Mutational variants of a nanobody against a Rhodobacterales N-acetyltransferase

The target is the [ribosomal protein bS18]-alanine N-acetyltransferase from Rhodobacterales, or possibly one domain of it: MTPAALAALHTLCFKTPRPWSEEEFAAFQQSAGVFLCARDAGFALGRIMLDEAELLTIAVDPDRQRAGHGRQLMHAYEAEARIRGATTSFLEVSAENDAARALYESCGYAQVGRRRGYYRSPDGKRIDALVFSRRLDTSSPRDGVASAAS

The starting binder is a 124-residue nanobody: QVQLVESGGGLVQPGGSLRLSCVASGFTFPPDVRWRMGWFRQAPGKEREGLSLISLDPDGNTSYSDSVKGRFTISRDNAKNTVYLQMNSLKPEDTAVYYCVALRYNPFALKRYWGQGTQVTVSS

Co-folded model of the target and the binder:
Amino acid sequence: MTPAALAALHTLCFKTPRPWSEEEFAAFQQSAGVFLCARDAGFALGRIMLDEAELLTIAVDPDRQRAGHGRQLMHAYEAEARIRGATTSFLEVSAENDAARALYESCGYAQVGRRRGYYRSPDGKRIDALVFSRRLDTSSPRDGVASAAS
Amino acid sequence: QVQLVESGGGLVQPGGSLRLSCVASGFTFPPDVRWRMGWFRQAPGKEREGLSLISLDPDGNTSYSDSVKGRFTISRDNAKNTVYLQMNSLKPEDTAVYYCVALRYNPFALKRYWGQGTQVTVSS
């Protein structure tokens, strides 16, 4: 996916944090350790540093909000992170984004912190970020996620 | 303005140990911004390589490169704004200038702050 395509989809998905511009996606993709996992319905953008991976953002086309697209992107991100040597994955998510929090919990992430006022909404409201973490140096994501009884 | 000062380098024989320290000053680490601190090194004629990072969040999570995992241990003392690198089982290939780094997450760019470096020489 091009930076323009990433920005277009990101704009459909985000208000807080604000959507990223085409120029910002282009800059990220030029940064060391950044990788993109793209699928038909969306993308995940990750960054590896040593044995730590960070999920920078994830976006699923709102018109294709079928069960499993977010999980498929998370699996793709985690698989690529493992290939790059990651043993831990971290992410930050708006405390108000219940759907994303549920997705991460279903993928085996646990809350390990909170950052007060980390995000700014379009009306200037400050919103906390939750910090989530998962170990990647255990069994495959299929074992952990495939057992989701929902 | 972030200032990072390394200490603890020196000459050591193979198999020996050293403990590096890095004191951070010139700012507080605001809790609404993600910070990592850690160590990179640069051997003569080689590019700077990352060794270890520690989160300044309460979880204190650590990460290591494969080249030092199991031999080096990173830790921190928040009261002193200091991170440490305990280096054990040192090898001649560990000879390098060791740099402290502070990493500040910006949604649009990773900002890096570097110390001046401290020389570590592993020689028989």

Residues are numbered sequentially along each chain, without an antibody scheme. The site lies mostly on the target's strands and loops. It offers the acids D51, E52, E54 and E92, the basic R47 and R115, and nonpolar surface at M49, L50 and F90. It also takes in Y118 and Y119, loop residues R18 and W20, and helical residues E24 and F28.

All structures and effects here come from comparing predicted complexes, not from measurement. Each variant is judged against the parent, meaning the best design up to that point.

We begin with N61R in CDR2, where the asparagine rests against target F90. In this variant, the predicted bond with the target is stronger than in the parent. The arginine keeps the F90 contact and adds a salt bridge to target E52, so either its reach or its charge could be helping. N61R is carried forward.

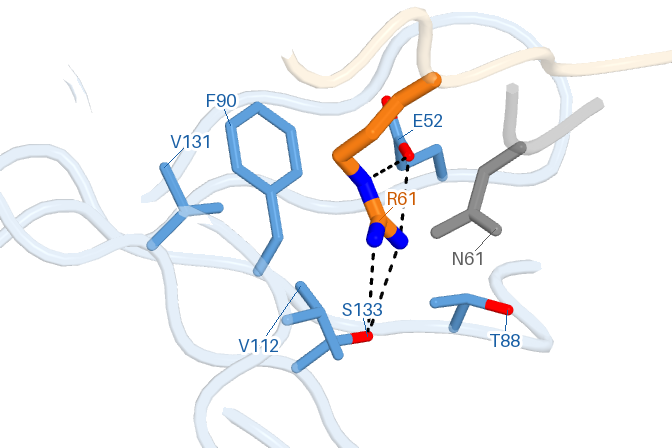
N61R is shown near target E52 and F90, with the old side chain gray, the new one orange and target residues blue. In every panel, a dashed line is a polar contact in that particular model; the text follows the consensus of the predictions, so the two can differ.

D57W replaces a CDR2 aspartate that forms a salt bridge with target R115 and lies near target E92. Should it be adopted, the target is expected to be held far more weakly. No reliable pose emerges, so I can only infer that losing the charge pair, adding a bulky indole, or both, upsets the fit. D57 stays.

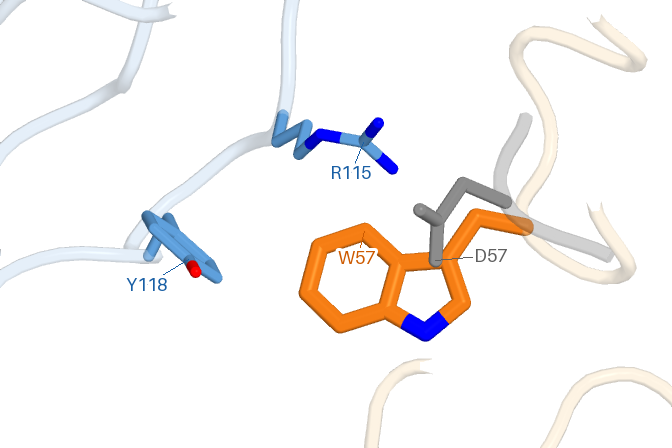
D57W is shown with target R115 and Y118.

N106E changes a CDR3 asparagine that has no consistent contact with the target. Predicted binding after N106E is about the same. The glutamate only grazes target Y118 and finds no charged partner, which may explain the indifference. The parent is kept.

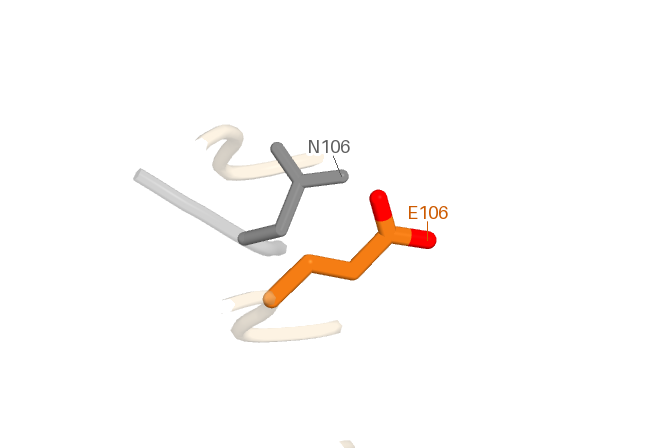
N106E is shown with no target residue near enough to draw.

R36H alters a CDR1 arginine that pairs with target E52 and leans on F90. The R36H variant is essentially no different from the parent in modelled binding. Histidine gives up both contacts and just brushes target M49. Binder R61 also pairs with E52, which perhaps makes this bridge dispensable. The mutation is not retained.

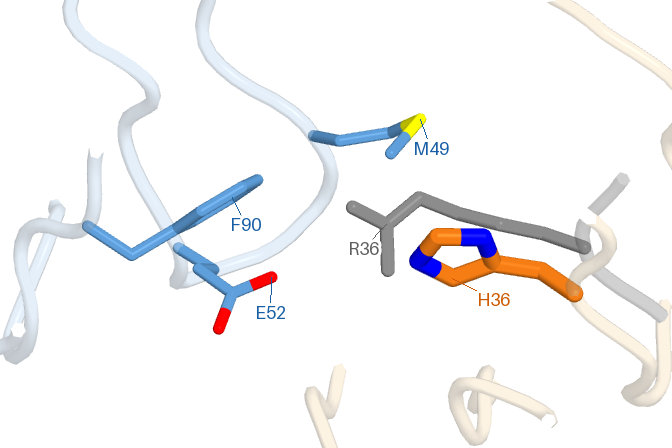
R36H is shown with target M49, E52 and F90.

R61L removes the charge from the residue that engages target E52 and F90. Against the parent, R61L likely ties on predicted binding. Leucine still lies against F90, and binder R34 now touches that ring too. Since the salt bridge can go at no evident cost, nonpolar packing may be much of what arginine offers over asparagine. R61 remains.

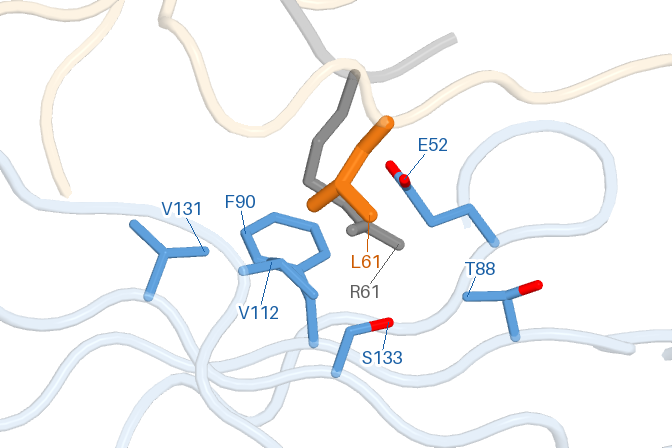
R61L is shown among target residues including E52 and F90.

P107G takes away a CDR3 proline that sits against target W20 and F28. Grafting it onto the parent leaves the computed grip about unchanged. Glycine makes only glancing contact with those residues and target Y118, suggesting that neither the proline's packing nor its rigidity is essential. The parent stands.

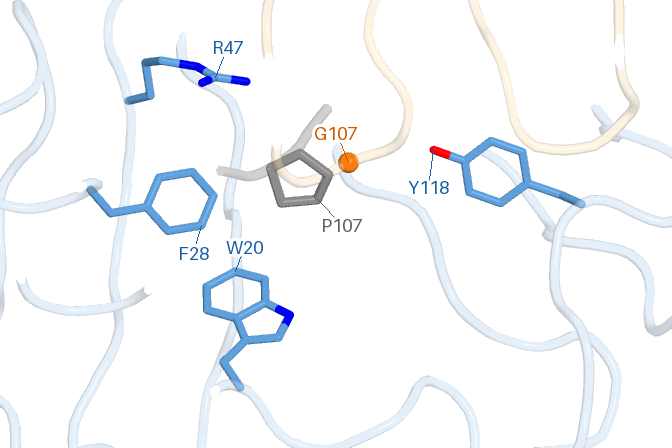
P107G is shown with target W20, F28, R47 and Y118.

R61T puts threonine in place of the arginine that contacts target E52 and F90. In the R61T variant, the predicted association is far weaker than in the parent, and the complex cannot be placed with confidence. Leucine is tolerated, so lost charge alone is an unlikely cause. A short, beta-branched side chain may fail to cover F90 or may distort CDR2. We keep R61.

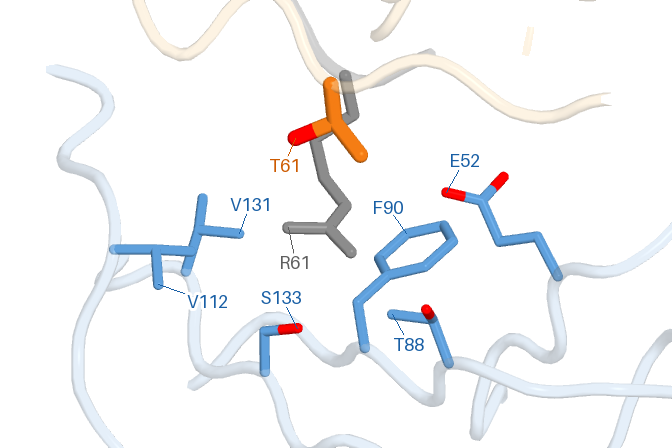
R61T is shown with target E52, F90 and their neighbours.

L53V shortens a CDR2 leucine that lies across target M49 and L50. Should L53V be adopted, the target is predicted to be held more weakly. Valine reaches L50 but no longer M49, so the likely cost is poorer coverage of this hydrophobic patch. L53 is retained.

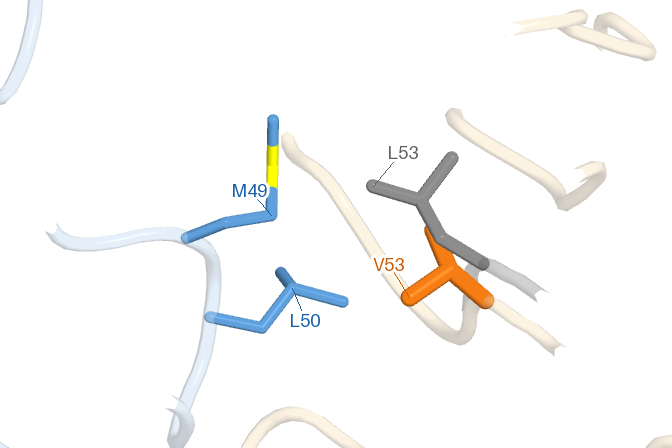
L53V is shown beside target M49 and L50.

R112D reverses the charge of a CDR3 residue with no persistent target contact. Modelled binding after R112D is about the same. The aspartate forms a salt bridge with target R47 and the nanobody shifts, bringing its F40 onto target M49 and its P107 backbone into a hydrogen bond with target W20. A backbone hydrogen bond between binder Y64 and target D51 is lost, however, and the gains and losses plausibly cancel. The parent is unchanged.

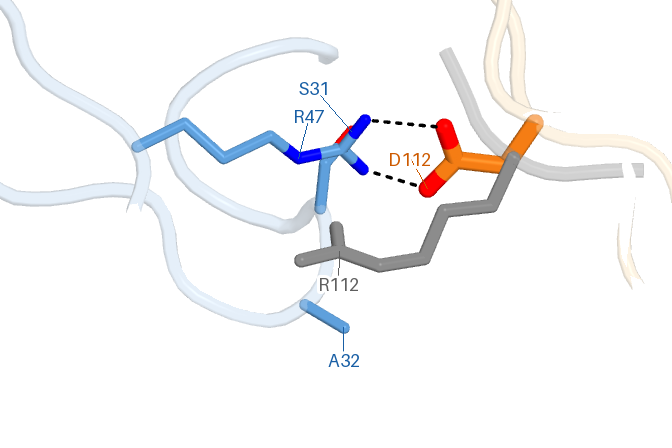
R112D is shown near target S31, A32 and R47, with the old binder superposed on the new pose.

F108Y adds a hydroxyl to the CDR3 ring that nestles among target R18, W20, E24 and F28. The F108Y variant is predicted to be a far stronger binder than the parent. Tyrosine stays against R18 and W20 and hydrogen bonds to the R18 backbone, while binder P107 settles onto target Y118 and Y119. The site seems to suit an aromatic ring with a polar tip, which may also seat the loop better. F108Y joins N61R in the parent.

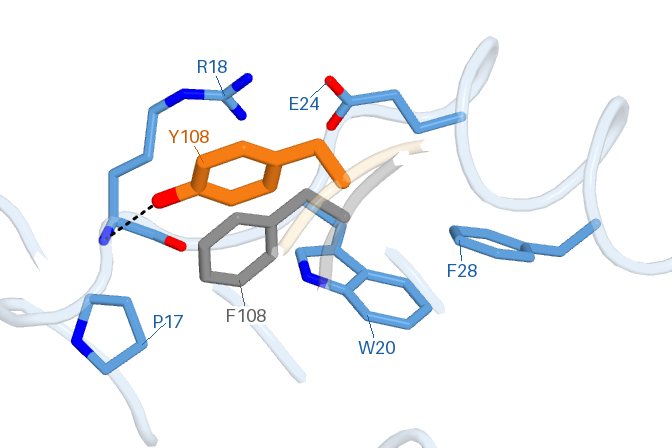
F108Y is shown with target R18, W20, E24 and F28, with the old binder superposed on the new pose.

N106V changes an asparagine that, in this parent, just skims target Y118. Against the parent, N106V likely loses by a wide margin on predicted binding. Valine skims Y118 in much the same way, so the local contacts do not explain the result. Farther off, binder R34 trades its salt bridge with target E92 for one with E52. Beta-branching might reshape CDR3, but that is conjecture. N106 stays.

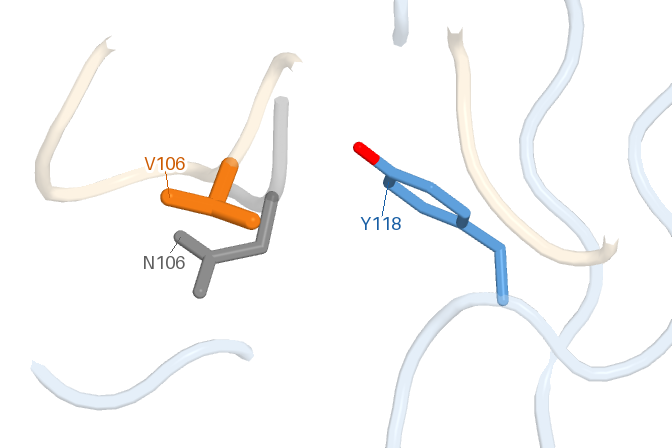
N106V is shown next to target Y118.

P107L replaces the proline now resting on target Y118 and Y119. Grafting it onto the parent leaves the predicted grip much as it was. Leucine covers the same tyrosines, and binder Y105 gains contact with target R47. Binder Y108 loses its hydrogen bond to target R18, so that bond is either compensated here or only part of the tyrosine's advantage. The proline is kept.

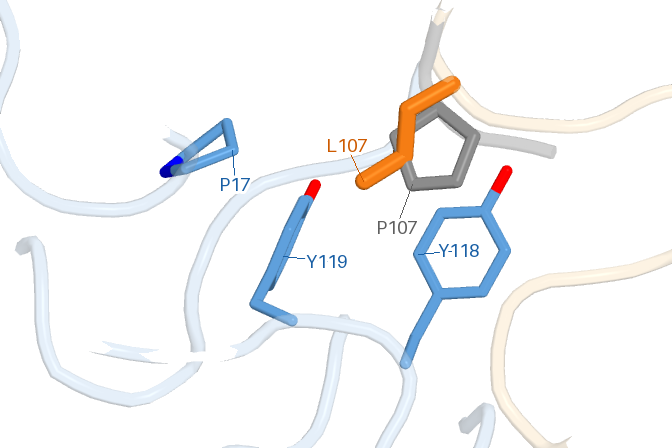
P107L is shown with target P17, Y118 and Y119.

Y105P swaps out a CDR3 tyrosine in light contact with target R47 and M49. In this variant, the computed bond with the target is far weaker than in the parent. There is no trustworthy pose to inspect. The tyrosine's contacts are so slight that I suspect proline's restricted backbone, or the loss of a ring that supports the loop. Y105 remains.

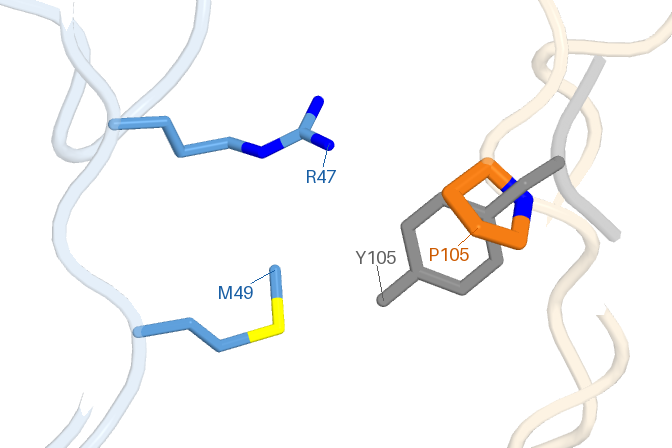
Y105P is shown near target R47 and M49, with the variant superposed on the earlier design's pose.

Y108Q replaces the ring that lies on target R18 and W20 and hydrogen bonds to the R18 backbone. Should it be adopted, the target is expected to be held far more weakly. Glutamine touches target R18 and E24 but loses both W20 and the hydrogen bond. A flexible polar side chain apparently cannot stand in for the ring, and Y108 is kept.

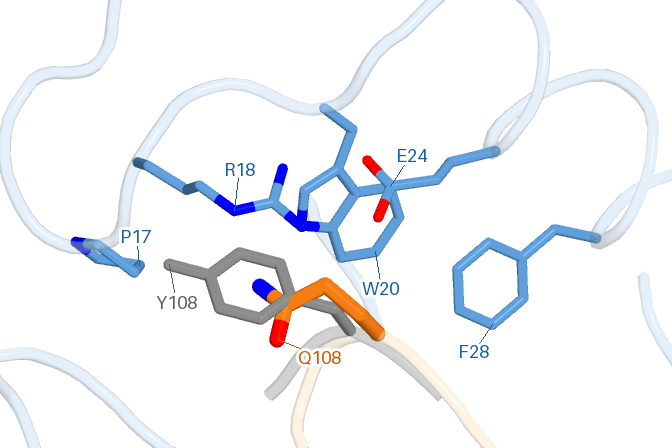
Y108Q is shown with target P17, R18, W20, E24 and F28.

N106Y puts a large ring where the asparagine lightly meets target Y118. Predicted binding after N106Y is weaker. The new tyrosine makes no more than that same marginal contact, and binder S63 comes off target E52. These changes explain little, though with glutamate tolerated in an earlier parent and valine disfavoured, the loop may prefer a slender polar residue. The mutation is dropped.

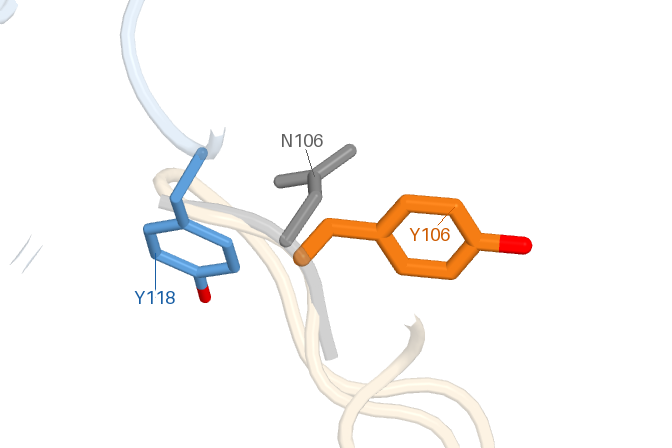
N106Y is shown next to target Y118.

R112E makes an acid of an arginine that now grazes target M49. Against the parent, R112E likely ties on computed binding. The glutamate finds no lasting partner on the target. Together with R112D, this suggests that charge at this position matters little on balance. R112 stays.

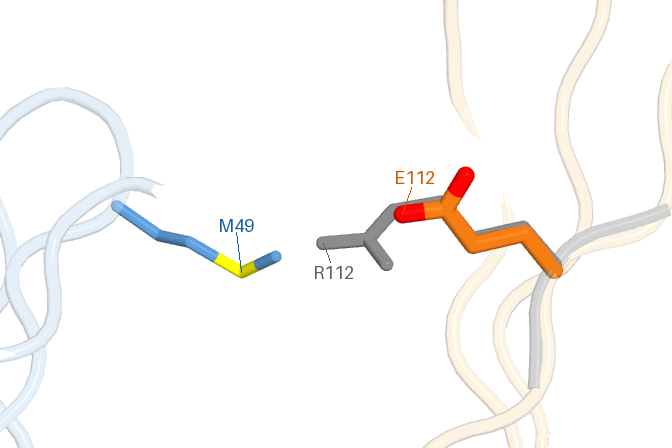
R112E is shown with target M49.

L103E introduces a charge in CDR3 where leucine rests on target M49. Grafting L103E onto the parent improves its predicted grip. The glutamate exchanges that packing for a salt bridge with target R47, and binder Y105 comes to lie on target F28. An acid probably suits this spot because R47 otherwise sits close to the binder's own arginines. L103E is carried forward.

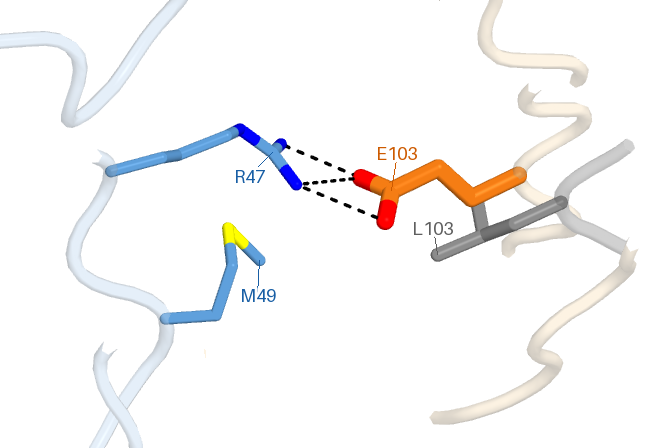
L103E is shown with target R47 and M49.

Y108F removes the hydroxyl from the tyrosine that hydrogen bonds to the target R18 backbone and contacts R18, W20 and E24. The Y108F variant is predicted to be a weaker binder than the parent. Phenylalanine lies on target W20, E24 and F28 but lets go of R18, and binder R36 loses its bridge to target E52. The hydroxyl thus appears useful with E103 present as well, probably by positioning the ring. Y108 is retained.

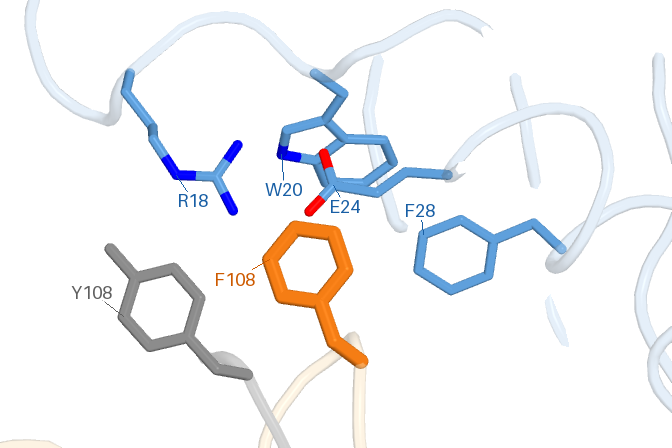
Y108F is shown with target R18, W20, E24 and F28, with the old binder superposed on the new pose.

The best design overall is N61R+L103E+F108Y, which has a confidently modelled interface and far stronger predicted binding than the start: QVQLVESGGGLVQPGGSLRLSCVASGFTFPPDVRWRMGWFRQAPGKEREGLSLISLDPDGRTSYSDSVKGRFTISRDNAKNTVYLQMNSLKPEDTAVYYCVAERYNPYALKRYWGQGTQVTVSS

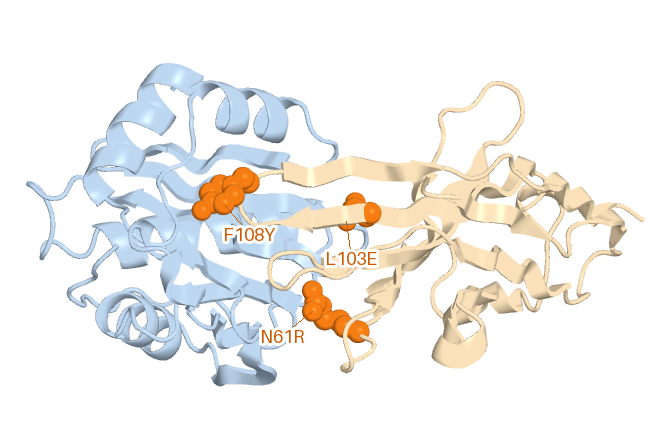
The final complex is shown with the target pale blue, the binder pale orange and the side chains changed by N61R+L103E+F108Y as orange spheres.

For this target, the predictions favor a tyrosine at binder position 108, with its ring against target W20 and its hydroxyl at the R18 backbone. They favor acids facing the target's arginines, E103 for R47 and D57 for R115. They also favor side chains long enough to cover nonpolar surface: leucine at 53 for target M49 and L50, and arginine or leucine at 61 for target F90. In the final model, binder R34 pairs with target E54 and E92, while binder K69 and the Y64 backbone hold target D51, although no variant tests those three positions.

Binder positions 36, 107 and 112 tolerate the substitutions tried, and a new salt bridge does not by itself ensure a predicted gain. The changes to avoid, by these predictions, are short beta-branched residues at 53 and 61, tryptophan at 57, proline at 105, valine or tyrosine at 106, and loss of the hydroxyl or, above all, the ring at 108.